Client: The target is a YbaY family lipoprotein.

Target sequence: MTGTVAYRERIALDPAAEVVVQLLDVSRMDAPSTVLAEQRFKADGRQPPFAYELKADAARIDPRMRYAVSARISRGEQLLFINDTQYSVLTQGNGTSANLVLVRVTQSPR

Starting binder: GNFSKKEIKRIEKAAEIVLKDFMKFKDENGVKPRDGFYVLLHRVERAAEKMGLSEDDVVKAMLETIIELLKKKESSFYKELRKHAEKWVEKYDQ

Predicted complex (target, then binder):
Amino acid sequence: MTGTVAYRERIALDPAAEVVVQLLDVSRMDAPSTVLAEQRFKADGRQPPFAYELKADAARIDPRMRYAVSARISRGEQLLFINDTQYSVLTQGNGTSANLVLVRVTQSPR
Amino acid sequence: GNFSKKEIKRIEKAAEIVLKDFMKFKDENGVKPRDGFYVLLHRVERAAEKMGLSEDDVVKAMLETIIELLKKKESSFYKELRKHAEKWVEKYDQ
Repeated sequence: MTGTVAYRERIALDPAAEVVVQLLDVSRMDAPSTVLAEQRFKADGRQPPFAYELKADAARIDPRMRYAVSARISRGEQLLFINDTQYSVLTQGNGTSANLVLVRVTQSPR
Repeated sequence: GNFSKKEIKRIEKAAEIVLKDFMKFKDENGVKPRDGFYVLLHRVERAAEKMGLSEDDVVKAMLETIIELLKKKESSFYKELRKHAEKWVEKYDQ
């Protein structure tokens, strides 16, 4: 499971900013999603798009279930970017790759 | 801001739609309440831009409507989401 994480803003990240990418089982609407795989890495002077690879055991993938990739970028406790749409993968006619475009989030009133 | 009765109804309806769409997103994506609030706020801001009114005042009014709607929700996620929205509105008034 591979792809990229990017955003449209022309903003360089603090090198210590952290990118977190997760493969989720999103089948149950009334329960928390289950994390099947995760990659965490620091921006470390890189610019978007950030490549990622999620390694999940194919035997754990049930073709009847729904899976999605999510991502966020944070600096310390401050959330900077997050996906605001679902990126479906693996089942239900979806592929094994997702290129996420995140939205910038605001922490306080303007 | 001061809004006319017609404008208030437009704002309230937009807030209801935004919250409904956000609840679907939350069910499909498993976000935590703090991160979820920032997604909700982004969606509120996009809707407010389209209304042709004072954007910042519309955002506040939409969040106030959402806060009232969330008072009827008993889940811990929506109680926490409401707290984040209330904190934002309090800061706006300062």

Consultant: All structures and binding changes here are computational predictions, not observations.

Client: Is p.Asp27Ser + p.Asn29Pro + p.Leu41Ala + p.Arg43Leu worth pursuing for binding?

Consultant: No, it is predicted to bind worse. Neither this binder nor the original can be placed reliably on the target, so contacts cannot explain why. The original remains the running best.

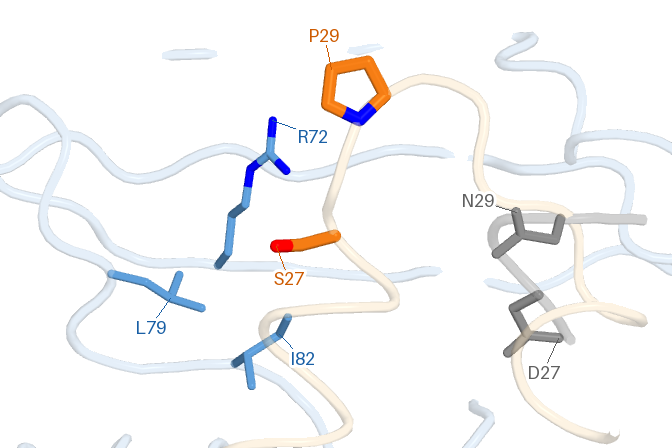
p.Asp27Ser + p.Asn29Pro near target Arg72, Leu79 and Ile82, with the old binder overlaid on the new pose (old side chains gray, new orange, target blue). Only one of the repeated predictions is pictured each time, with dashes for its possible hydrogen bonds; a bond that most other predictions lack is treated as absent in the text.

Client: Would p.His42Tyr + p.Glu45Lys likely compromise the binder's hold?

Consultant: Unlikely; the predicted hold tightens, and both replacements are kept. A credible pose emerges, with Tyr42 in the binder's second helix resting against target Val103, while Lys45 grazes target Thr106 and Ser108. An aromatic ring plausibly suits that nonpolar strand residue, though either replacement could be responsible.

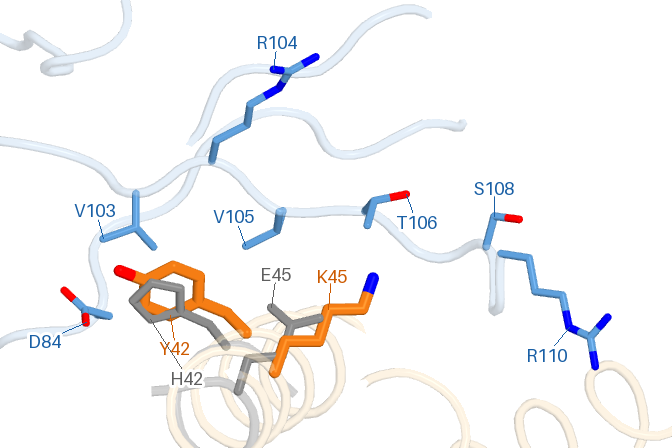
p.His42Tyr + p.Glu45Lys near target Val103, Thr106 and Ser108.

Client: Does p.Asn29Ser + p.Lys91Met bring stronger binding than the running best?

Consultant: Yes, much stronger in the model, so both carry forward. In the binder's first helix, position 29 trades contact with target Gln86 for a light touch on target Leu24 and Val26. In its fourth, Met91 settles against target Pro109, which lysine only skims. Nonpolar contact with the proline ring may contribute, but neither replacement is tested alone.

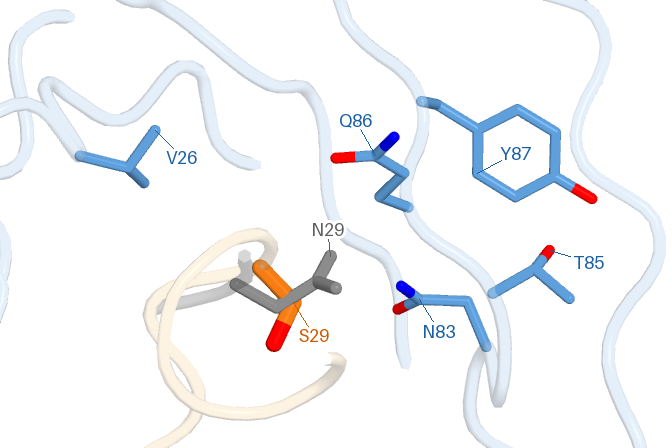
p.Asn29Ser near target Val26 and Gln86.

Client: Is p.Glu28Lys + p.Phe77Lys worth pursuing?

Consultant: No, predicted binding is far worse. Binder position 28 gives up its hydrogen bond to target Gln86, and position 77, previously out of contact, brushes target Met29. Binder Ser29 and Trp88 gain contacts, but the salt bridge to target Arg72 and hydrogen bonds to target Met29 and Arg110 disappear. That suggests a wider rearrangement, attributable to neither replacement alone.

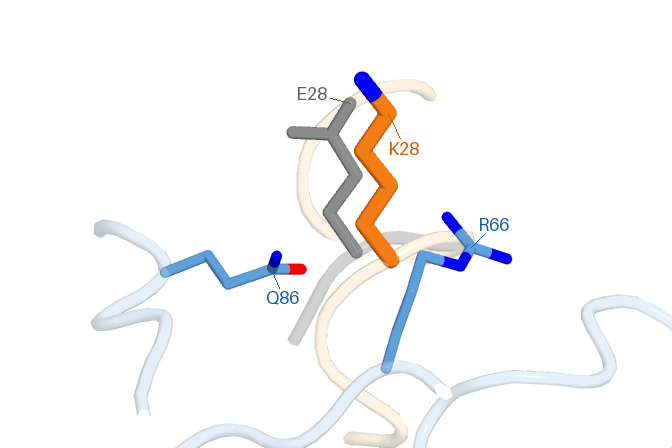
p.Glu28Lys near target Arg66 and Gln86.

Client: Would p.Asp27Glu + p.Leu41Glu compromise the hold?

Consultant: Yes, severely, by prediction; no reliable pose remains. In the running best, Asp27 lies against target Met29 and Leu41 just reaches target Thr106. Putting a charge in place of leucine might disturb the binder's own packing, though the longer side chain at 27 could also matter.

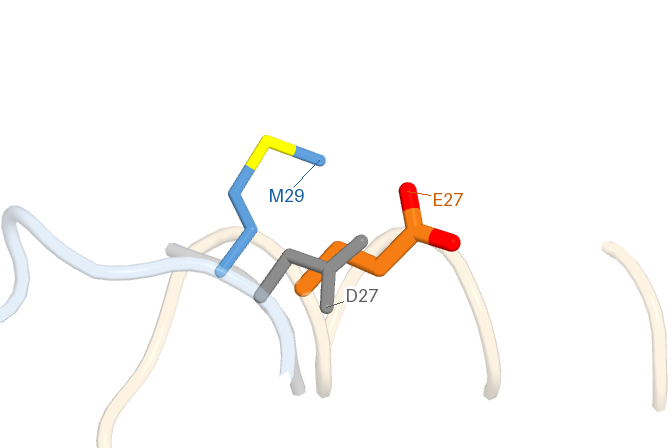
p.Asp27Glu near target Met29.

Client: Does p.Glu28Asp + p.Tyr38Asn + p.Val39Gln + p.Tyr42Asp strengthen binding?

Consultant: No, modelled binding weakens greatly and the pose becomes uncertain. Before the change, binder Tyr38, Val39 and Tyr42 cover a patch including target Leu79, Ile82, Val103 and Val105, while Glu28 hydrogen-bonds to target Gln86. Polar replacements probably suit that greasy patch poorly.

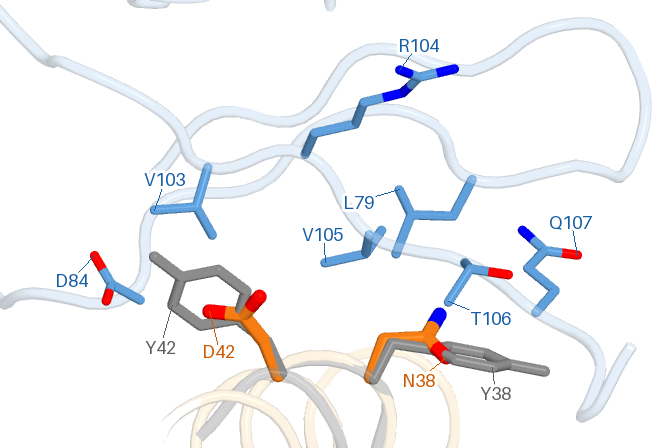
p.Tyr38Asn + p.Tyr42Asp overlaid on the earlier pose, near target Leu79, Val103 and Val105.

Client: Is p.Tyr38Arg + p.Tyr92Asp worth pursuing?

Consultant: No, it is expected to bind far worse, with no dependable placement. Binder Tyr38 ordinarily lies against target Leu79 and Val105 through Gln107, and Tyr92 against target Pro109. Exchanging both rings for charged groups probably sacrifices that packing.

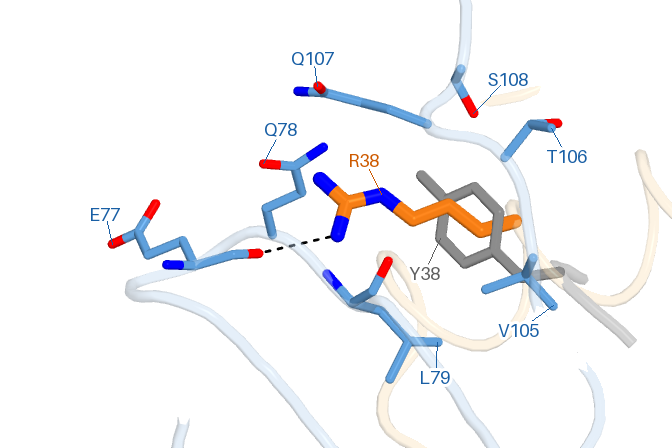
p.Tyr38Arg near target Leu79 and Val105.

Client: Would p.Tyr42Asn + p.Trp88Gln loosen the hold?

Consultant: Yes, the computed hold weakens. Binder position 42 shifts from target Val103 to Val105, while Gln88 still meets target Pro109, as tryptophan does. Binder Lys45 gains a hydrogen bond to target Ser108, but Tyr92 loses its backbone bond to target Arg110. The smaller amides may cover this surface less well than rings.

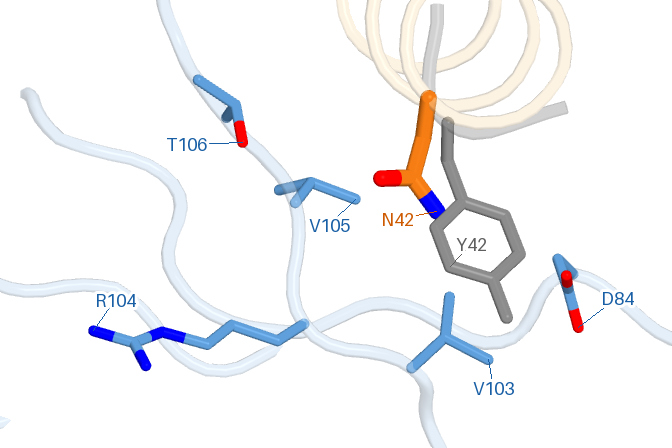
p.Tyr42Asn near target Val103 and Val105.

Client: Does p.Lys45Leu + p.Arg46Ile bring stronger binding?

Consultant: No, predicted binding falls sharply, leaving no trustworthy pose. Binder Lys45 only grazes target Thr106 and Arg46 has no lasting contact, so the contacts do not explain this.

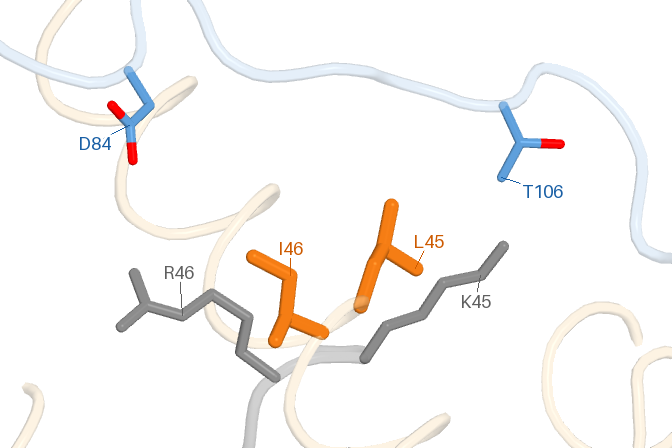
p.Lys45Leu + p.Arg46Ile overlaid on the earlier pose, near target Asp84 and Thr106.

Client: Is p.Ile8Leu + p.Glu28Lys + p.Val59Thr + p.Glu90Lys worth pursuing?

Consultant: Yes, it is predicted to bind better, and all four join the running best. Binder Lys28 stays against target Gln86 without glutamate's hydrogen bond, so that bond appears dispensable. The other three positions stay out of contact, while binder Trp88 gains packing against target Thr106 and Ser108. That may help, but no single replacement earns the credit.

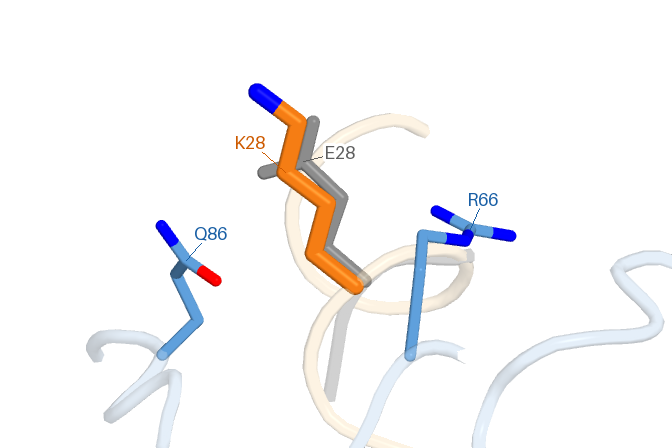
p.Glu28Lys near target Arg66 and Gln86.

Client: Would p.Glu74Lys + p.Phe77Lys compromise the hold?

Consultant: Yes, the modelled hold is much weaker. Neither position steadily touches the target before or after, yet binder Phe25 loses target Asn83, and binder Lys26 and Gly30 lose hydrogen bonds to target Met29 and Ser33. The effect seems indirect, perhaps through the positioning of the first helix.

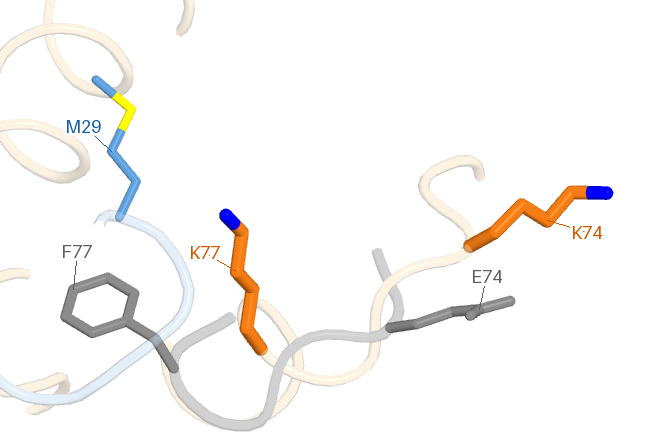
p.Glu74Lys + p.Phe77Lys with target Met29.

Client: Does p.Phe25His + p.Lys28Arg + p.Arg34Tyr + p.Asp35Glu strengthen binding?

Consultant: No, computed binding weakens greatly. Binder position 25 loses its packing along target Asn83 through Thr85, and position 34 its hydrogen bond to target Glu77's backbone. Binder Glu35 preserves the salt bridge to target Arg72. Arg28 adds packing against target Val26 and Met29 but approaches target Arg66, so charge repulsion may compound the losses.

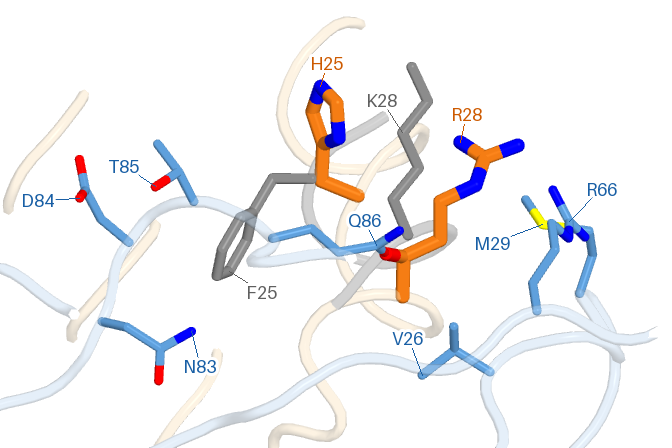
p.Phe25His + p.Lys28Arg near target Arg66, Asn83 and Gln86.

Client: Is p.Gly30Ser + p.Asp35Phe + p.Leu41Asn + p.Tyr92Gln worth pursuing?

Consultant: No, predicted binding is far worse, without a convincing pose. Phenylalanine cannot reproduce binder Asp35's salt bridge to target Arg72. The other replacements may disturb Gly30's backbone bond to target Ser33, Leu41's faint contact with target Thr106 and Tyr92's packing against target Pro109.

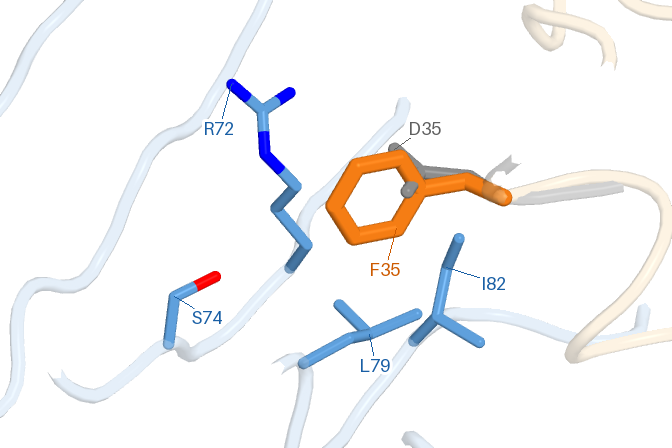
p.Asp35Phe overlaid on the earlier pose, near target Arg72, Leu79 and Ile82.

Client: Would p.Gly1Ser + p.Phe77Lys compromise the hold?

Consultant: Yes, the hold is expected to weaken. Both positions stay off the interface, but binder Phe25 again loses target Asn83, and Lys26 its bond to target Met29. Binder Phe77 may support the fold that presents them.

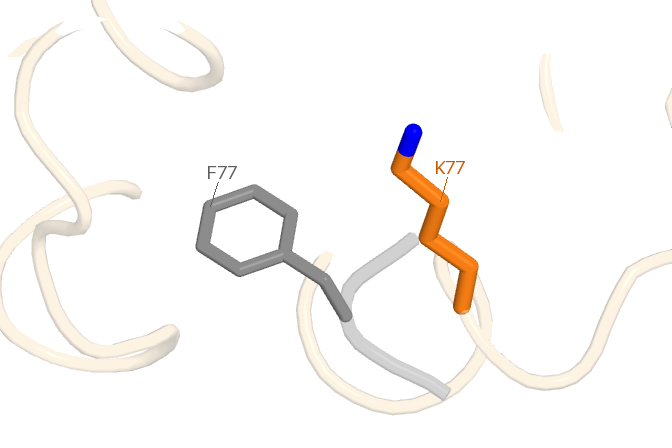
p.Phe77Lys, with the old binder overlaid on the new pose and no target residue close enough to draw.

Client: Does p.Phe3Leu + p.Phe77Lys bring stronger binding?

Consultant: No, it is far weaker in the model. Binder position 3 stays out of contact, and Lys77 now skims target Asp30. The same Phe25 and Lys26 contacts vanish, along with Lys28's packing against target Gln86. Every trial containing p.Phe77Lys fares worse, which implicates it without isolating it.

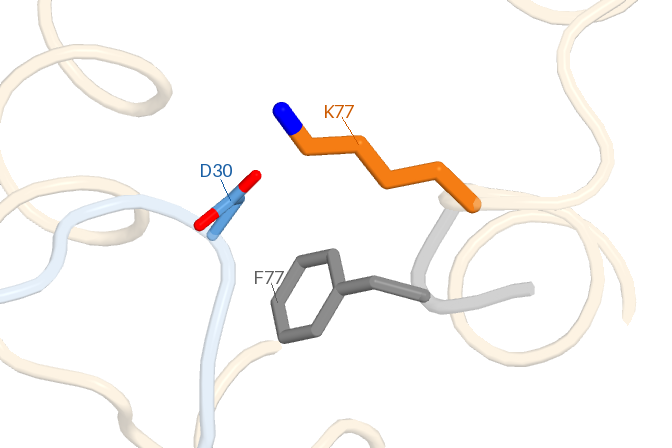
p.Phe77Lys near target Asp30, with the old binder overlaid on the new pose.

Client: Is p.Arg43His + p.Tyr92Phe worth pursuing?

Consultant: No, it is predicted to bind far worse. Binder His43 still hydrogen-bonds to target Asp84, whose backbone arginine engages, but Phe92 only brushes target Pro109, where tyrosine packs. Binder Lys45 and Trp88 also lose target Thr106. Keeping a ring and a hydrogen bond apparently does not preserve the fit.

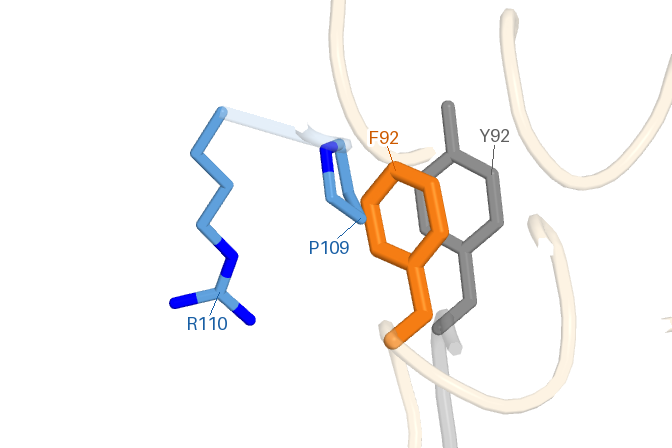
p.Tyr92Phe near target Pro109 and Arg110.

Client: Would p.Lys26Leu + p.Lys28Gln + p.Arg43Lys + p.Asp56Gln compromise the hold?

Consultant: Yes, the predicted loss is large. Binder positions 26 and 43 lose hydrogen bonds to the backbones of target Met29 and Asp84. Binder Gln28 adds contact with target Val26 and Arg66, and position 56 still grazes target Pro109. The salt bridge to target Arg72 and packing against target Thr106 also go, so the losses probably outweigh the added contact.

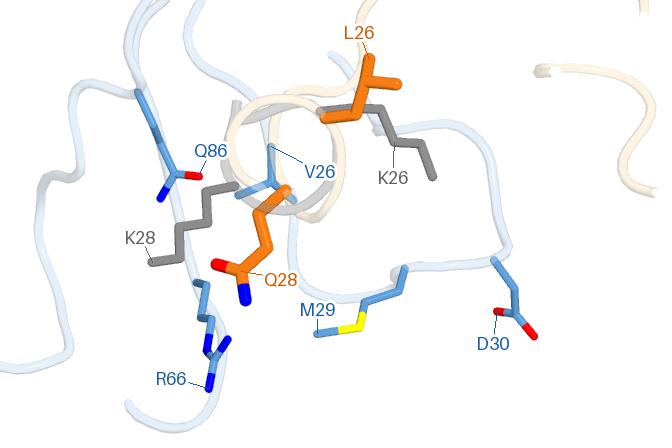
p.Lys26Leu + p.Lys28Gln near target Met29, Arg66 and Gln86.

Client: Which design is best overall?

Consultant: The one carrying p.Ile8Leu + p.Glu28Lys + p.Asn29Ser + p.His42Tyr + p.Glu45Lys + p.Val59Thr + p.Glu90Lys + p.Lys91Met. It is predicted to bind far better than the start, with a confidently modelled interface.

Final sequence: GNFSKKELKRIEKAAEIVLKDFMKFKDKSGVKPRDGFYVLLYRVKRAAEKMGLSEDDVTKAMLETIIELLKKKESSFYKELRKHAEKWVKMYDQ

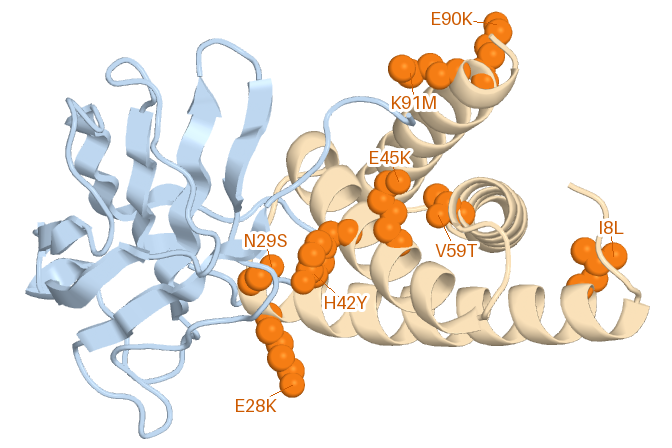
The final complex, with the target pale blue, the binder pale orange and side chains differing from the start as orange spheres.

Client: What does this target want from a binder?

Consultant: The predictions favor aromatic and nonpolar side chains over two patches. Binder Tyr38, Val39 and Tyr42 cover target Leu79, Ile82, Val103 and Val105, while binder Trp88, Met91 and Tyr92 gather around target Pro109. Binder Phe25 adds a ring against the target's Asn83 to Thr85 loop.

Around these, they favor an acidic binder Asp35 opposite target Arg72, and binder Lys26, Arg34 and Arg43 donating hydrogen bonds to the target backbone at Met29, Glu77 and Asp84. Binder Gly30 bonds through its backbone to target Ser33, and Lys45 rests against target Thr106.

They disfavor swapping the interface rings for polar or charged groups, or putting lysine at binder position 77, even though Phe77 makes no steady target contact. Conservative-looking changes at binder positions 43 and 92 also warrant caution. Because every trial combines replacements, each of these preferences remains an inference.